# Reading a nanobody interface on a DUF2007 protein

A tyrosine in a loop, with a helix on one side and a strand on the other, marks this site on a DUF2007 domain-containing protein from Clostridia. The binder is a 126-residue nanobody. All structures here are predictions, and each verdict on binding is computed from the modelled interface, not measured.

Target sequence: MFKLWNHSAGNKKKLVYTATGNGQYLKIIGILAERGIPYTTRNNSVLRSSGFLQDQFIQYEIYVDEKDAKRAKSAIFSSI

Starting nanobody: QVQLVESGGGLVQAGGSLRLSCAVSGRTSSISVLGWFRQAPGKEREFVAGIFVRSGSSYVADSAKGRFTISRDNAKNSVYLQMDSLKPEDTALYYCAAITEIYDSDTGELPATTYWGQGTQVTVSS

Predicted structure:
Amino acid sequence: MFKLWNHSAGNKKKLVYTATGNGQYLKIIGILAERGIPYTTRNNSVLRSSGFLQDQFIQYEIYVDEKDAKRAKSAIFSSI
Amino acid sequence: QVQLVESGGGLVQAGGSLRLSCAVSGRTSSISVLGWFRQAPGKEREFVAGIFVRSGSSYVADSAKGRFTISRDNAKNSVYLQMDSLKPEDTALYYCAAITEIYDSDTGELPATTYWGQGTQVTVSS
């Protein structure tokens, strides 16, 4: 049994943008950083033989805490 | 901890050029992005340019596109902003920033933390 003393730290994350390519990703994370909005990035890339290295940089899913989702989306929309 | 020290700001006439420098030190191995932000009096902070440390891919905001270039020095942990064709609207306190991404093996995610410098003033007179 793993220790569950930190069960309340599981904040719900909301996807606020899916960036394609490094330029768009930089734009979006820059917008979040300028507003002081914490974020995390998810991708399902797996480092393997040469064919899969490029897939790890195709799409970036950008998540924020639920409490920040509205202001994050607003900041992103106003800058697109 | 990451420490950032900006330099190269100053007073310049419209149409002029400045080169900002940012020296980055501390725990630099987790830095994924280096960037420049600015804040003019009475305005919100604005992202100006960013660069991926590993690939060198970069982004420049539309307000500065074609006039500003972000680069970094391979031999040093330094990032630069070359500012050409400066306008009075570019007057602001310019901040260097480092974005660290540390892989969380429990979630498979890359949570990010941003570190800020104290800023360097750029003033463009008409």

Numbering runs sequentially along each chain rather than following an antibody scheme. At the start, the nanobody's CDR1, CDR2 and framework face the target helix spanning Asn22 to Glu34, while CDR3 reaches the target's Tyr25 and runs alongside its Tyr39 to Arg42. Each mutant is made from, and compared with, the best design so far.

## 1. I99L

Q: What happens when I99L swaps one isomer for another in CDR3?

A: The mutant is expected to be a much weaker binder and is dropped. Ile99 only grazes the target's Ile29 and Tyr39, yet with leucine no reliable complex is predicted. Such light contacts do not explain so large a loss.

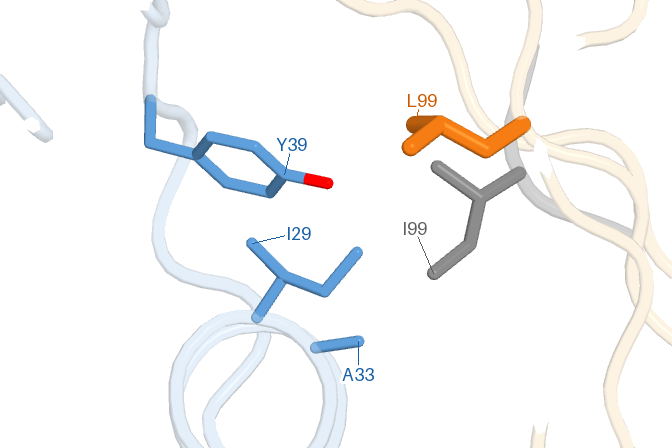
I99L near Ile29, Ala33 and Tyr39, with the old side chain gray, the new one orange and target residues blue. These views use one predicted model apiece and draw its polar contacts as dashes; some don't hold up in repeat predictions, and the text doesn't count them.

## 2. E101Q

Q: How does E101Q, turning a CDR3 acid into an amide, fare?

A: A weaker binder is expected, so Glu101 stays. Glutamate hydrogen-bonds to the target's Tyr25, whereas glutamine finds no consistent partner. Framework contacts shift, and the binder's Leu110 loses its backbone hydrogen bonds to the target's Thr40 and Thr41. The charged carboxylate, a better acceptor, may anchor the loop.

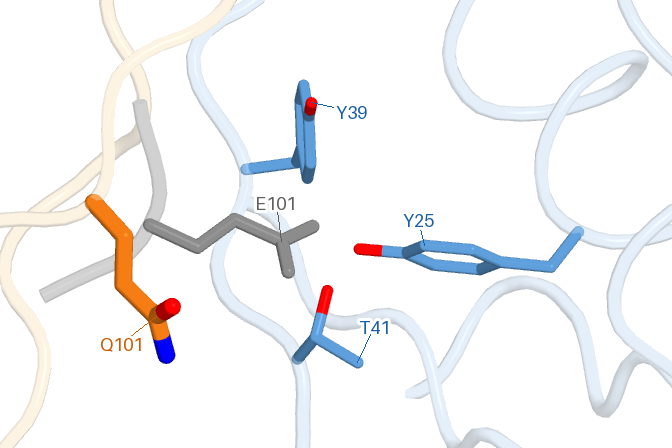
E101Q with the target's Tyr25, Tyr39 and Thr41.

## 3. V33W

Q: What does V33W, placing tryptophan in CDR1, do?

A: It is expected to make a far weaker binder and is rejected. Val33 rests against the target's Leu26, but the mutant yields no trustworthy arrangement. The indole ring is probably too bulky to fit beside the helix.

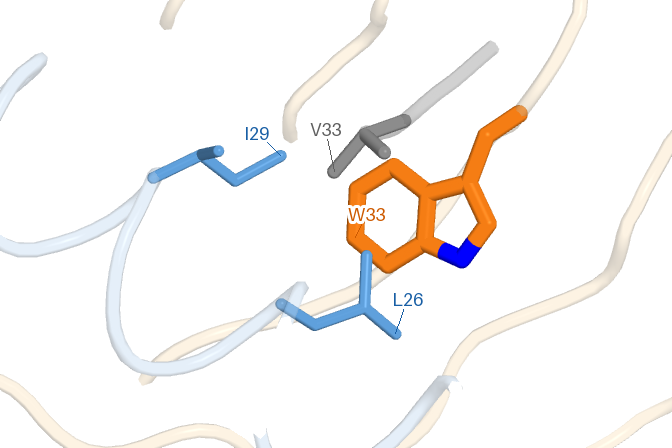
V33W with the target's Leu26 and Ile29.

## 4. F52M

Q: What follows when F52M replaces a CDR2 ring with a flexible chain?

A: The mutant is expected to be a stronger binder and becomes the best design so far. Methionine lies against the same target residues as phenylalanine: Asn22, Tyr25 and Leu26. The contacts alone do not explain the gain, though a flexible chain may follow the helix surface more closely.

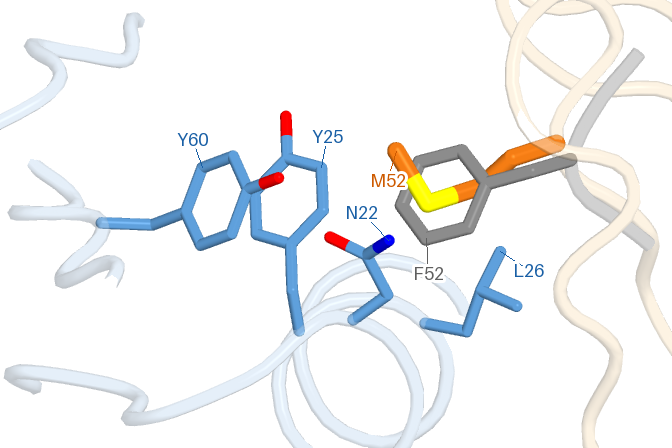
F52M with the target's Asn22, Tyr25, Leu26 and Tyr60.

## 5. I99L

Q: How does I99L fare alongside Met52?

A: This combination is expected to be a weaker binder, and Ile99 stays. Isoleucine brushes the target's Ile29, Ala33 and Tyr39, while leucine presses more firmly on Ile29 and Tyr39. The binder's Phe47 gains packing with the target's Glu34, but its Glu109 stops packing against the target's Thr40. Leucine's shape may displace CDR3.

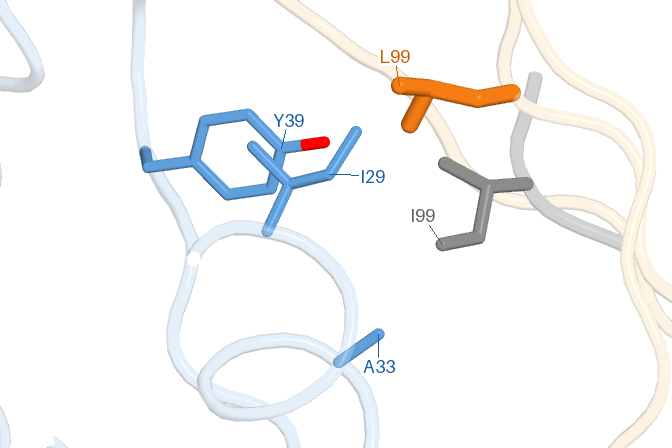
I99L with the target's Ile29, Ala33 and Tyr39.

## 6. G108I

Q: What comes of G108I, adding a branched side chain to CDR3?

A: Expect a weaker binder; glycine is retained. Gly108 skims the target's Arg42, and isoleucine makes no lasting contact. The binder's Glu109 loses its packing against that arginine, and its Leu110 loses the backbone bond to the target's Thr41. The loop may need glycine's freedom to bend.

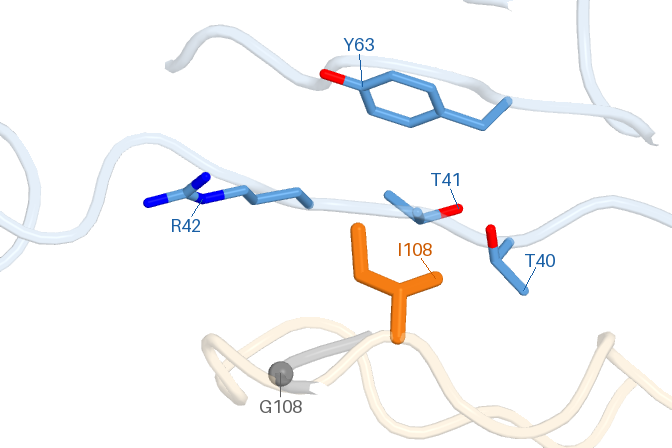
G108I with the target's Thr40, Thr41, Arg42 and Tyr63, the old binder overlaid on the new pose.

## 7. V33G

Q: What is the effect of V33G, removing a CDR1 side chain?

A: A much weaker binder is expected, and Val33 stays. With the valine that meets the target's Leu26 gone, no convincing complex is predicted. Taken with the tryptophan result, this suggests a space suited to a compact hydrophobic group.

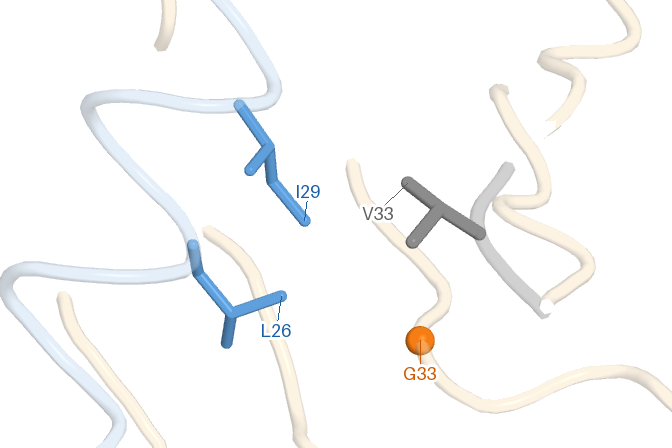
V33G with the target's Leu26 and Ile29.

## 8. I51V

Q: How does I51V, shortening a CDR2 side chain, compare?

A: The mutant is expected to bind about as well and is not adopted. Both residues merely brush the target's Leu26, so the missing carbon probably contributes little.

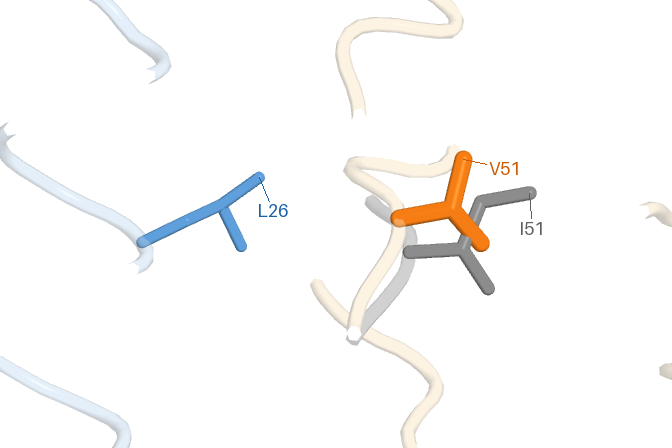
I51V with the target's Leu26.

## 9. S55V

Q: What happens when S55V makes a polar CDR2 position hydrophobic?

A: Predicted binding is essentially unchanged, and Ser55 remains. Serine hydrogen-bonds to the target's Asn22, which valine only grazes. That bond seems dispensable, perhaps because the binder's Ser57 also engages this asparagine.

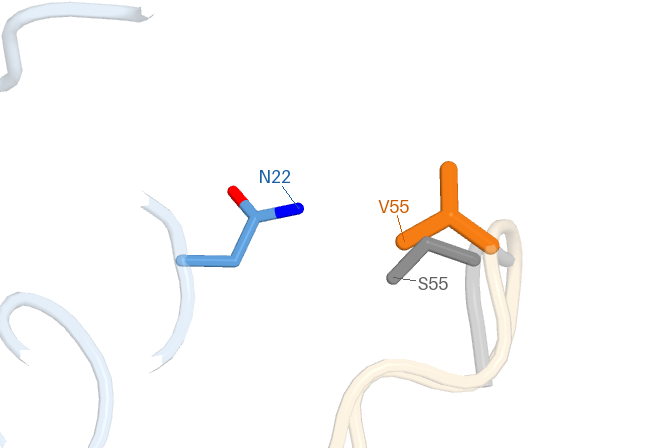
S55V with the target's Asn22.

## 10. P111V

Q: What does P111V, replacing a CDR3 proline, do?

A: A stronger binder is expected, and Val111 joins Met52 in the best design so far. Proline lightly touches the target's Tyr39 and Thr40, whereas valine settles against Thr40. The binder's Thr107 gains a backbone hydrogen bond to the target's Arg42, and its Glu109 gains a hydrogen bond to the target's Thr40. Valine favors an extended backbone, which may align the loop with the target strand.

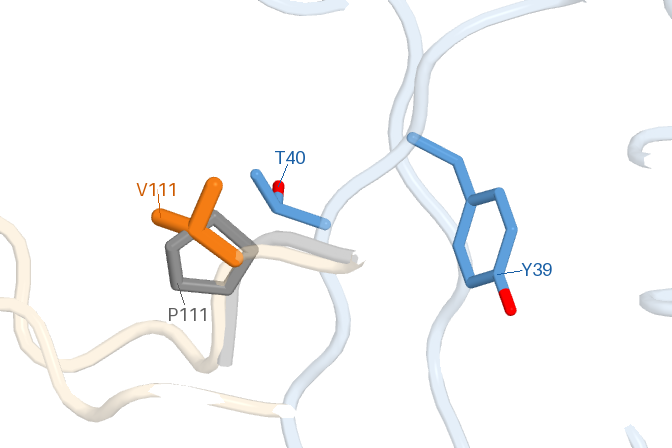
P111V with the target's Tyr39 and Thr40.

## 11. E101L

Q: How does E101L, exchanging a CDR3 acid for a hydrocarbon, fare?

A: This mutant is expected to be a far weaker binder and is discarded. Leucine cannot reproduce glutamate's hydrogen bond to the target's Tyr25, and no dependable complex emerges. With glutamine also falling short, the carboxylate itself appears important.

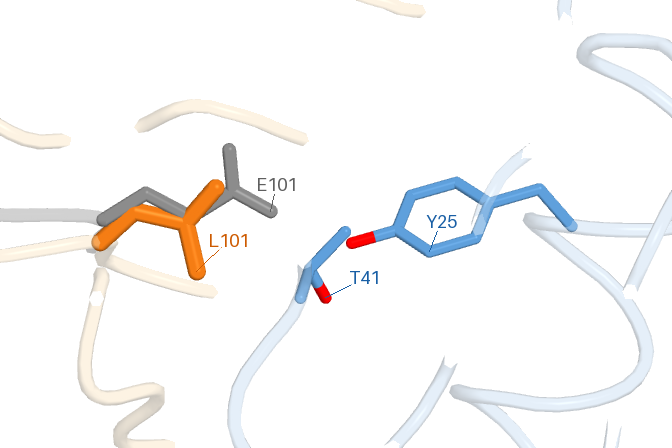
E101L with the target's Tyr25 and Thr41.

## 12. S58R

Q: What follows when S58R adds positive charge to CDR2?

A: Neither a stronger nor a weaker binder is expected, so Ser58 stays. Arginine, like serine, has only glancing contact with the target's Leu26 and finds no charged partner on the target.

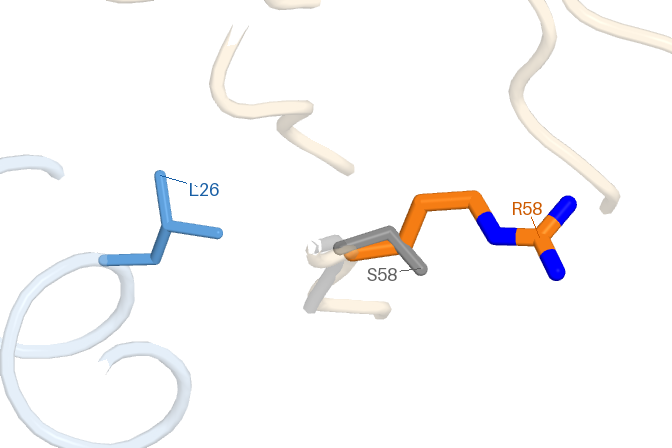
S58R with the target's Leu26.

## 13. T107E

Q: What comes of T107E, adding negative charge to CDR3?

A: The mutant is expected to be a comparable binder, and Thr107 is kept. Both residues hydrogen-bond to the target's Arg42 through their backbone, which likely explains why the side chain matters little.

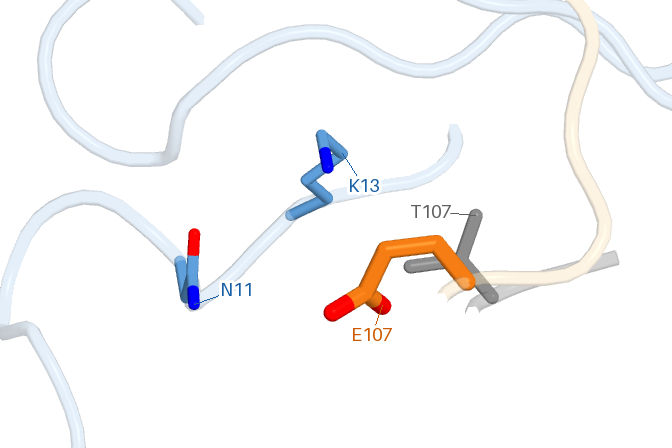
T107E with the target's Asn11 and Lys13.

## 14. S55R

Q: How does S55R, placing arginine in CDR2, compare?

A: Expected binding stays about level, and the mutation is left out. Serine's hydrogen bond to the target's Asn22 gives way to a salt bridge with the target's Asp55, but the new charge also sits near the target's Arg48. Attraction and repulsion may offset each other.

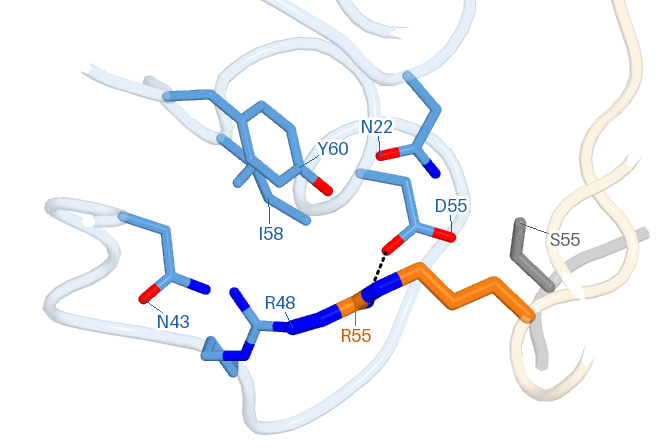
S55R with target residues including Asn22, Arg48 and Asp55.

## 15. L110I

Q: What happens when L110I moves a side-chain branch in CDR3?

A: The result is expected to be a weaker binder, so Leu110 stays. Both residues form a main-chain hydrogen bond with the target's Thr41, so the contacts leave the loss unexplained. Branching nearer the backbone may fit less well here.

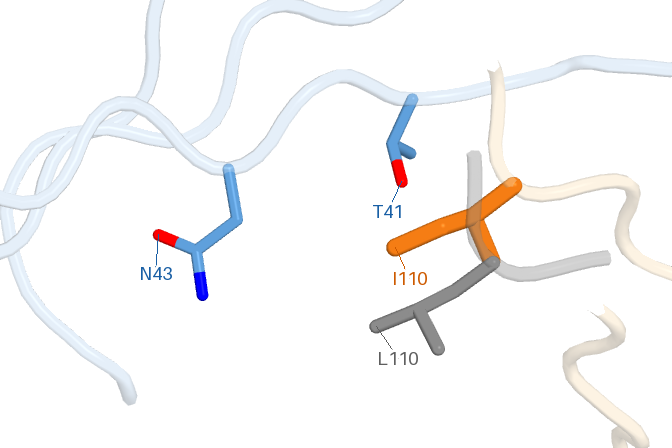
L110I with the target's Thr41 and Asn43.

## 16. I99F

Q: What does I99F, bringing an aromatic ring into CDR3, do?

A: A similarly strong binder is expected, and Ile99 is retained. Isoleucine's light touches on the target's Ile29, Ala33 and Tyr39 become firmer packing against Ile29 and Ala33, and the binder's Phe47 gains packing with the target's Glu34. Since phenylalanine is tolerated and leucine is not, shape seems to matter more than size.

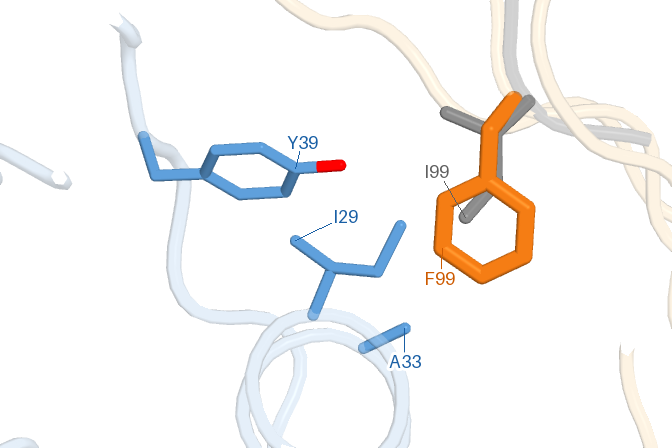
I99F with the target's Ile29, Ala33 and Tyr39.

## 17. S58N

Q: How does S58N, putting an amide in CDR2, fare?

A: No real change in binding is expected, and serine stays. Asparagine skims the target's Leu26 just as serine and arginine do, suggesting a peripheral position.

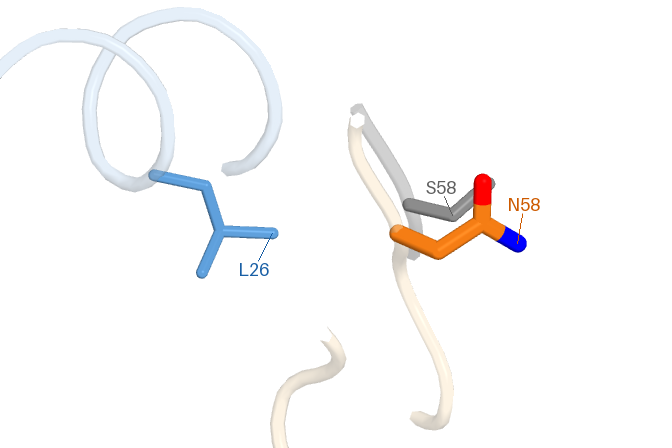
S58N with the target's Leu26.

## The resulting design

The best design overall carries F52M and P111V. It is expected to be a much stronger binder than the starting nanobody, and its interface is predicted with confidence.

Final sequence: QVQLVESGGGLVQAGGSLRLSCAVSGRTSSISVLGWFRQAPGKEREFVAGIMVRSGSSYVADSAKGRFTISRDNAKNSVYLQMDSLKPEDTALYYCAAITEIYDSDTGELVATTYWGQGTQVTVSS

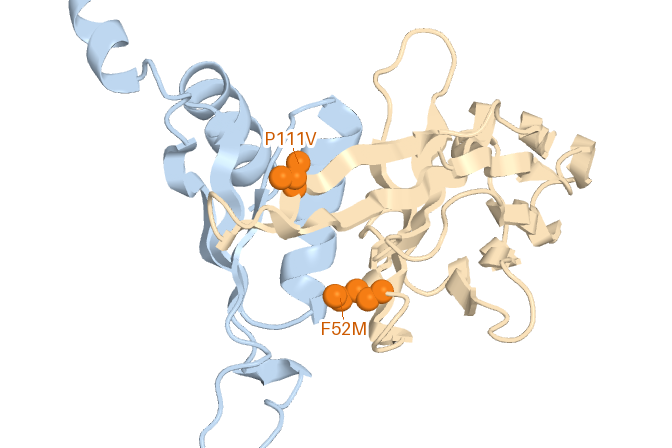
The whole final complex, with the target pale blue, the binder pale orange and side chains that differ from the start as orange spheres.

## What this target wants

Along the target helix, the predictions favor well-fitted hydrophobic side chains. The binder needs a compact residue, Val33, against the target's Leu26 and Ile29, and does better with flexible Met52 than phenylalanine across the target's Asn22, Tyr25 and Leu26. Its Phe37, Phe47 and Tyr59 cover more of the helix but go untested. The target's Tyr25 appears to want a carboxylate, supplied by the binder's Glu101.

Along the target's Tyr39 to Arg42, the models favor a CDR3 that pairs through its backbone, using Thr107, Leu110 and Ala112. The binder's Gly108 appears to supply flexibility, its Val111 lies against the target's Thr40, and its Glu109 bonds to that threonine and forms a salt bridge with the target's Lys13.

In the binder, the predictions argue against tryptophan or glycine at 33, leucine at 99, neutral replacements at 101, isoleucine at 108 or 110, and proline at 111. Positions 51, 55, 58 and 107 tolerate the mutations tried, as does 99 with phenylalanine, but without any predicted gain.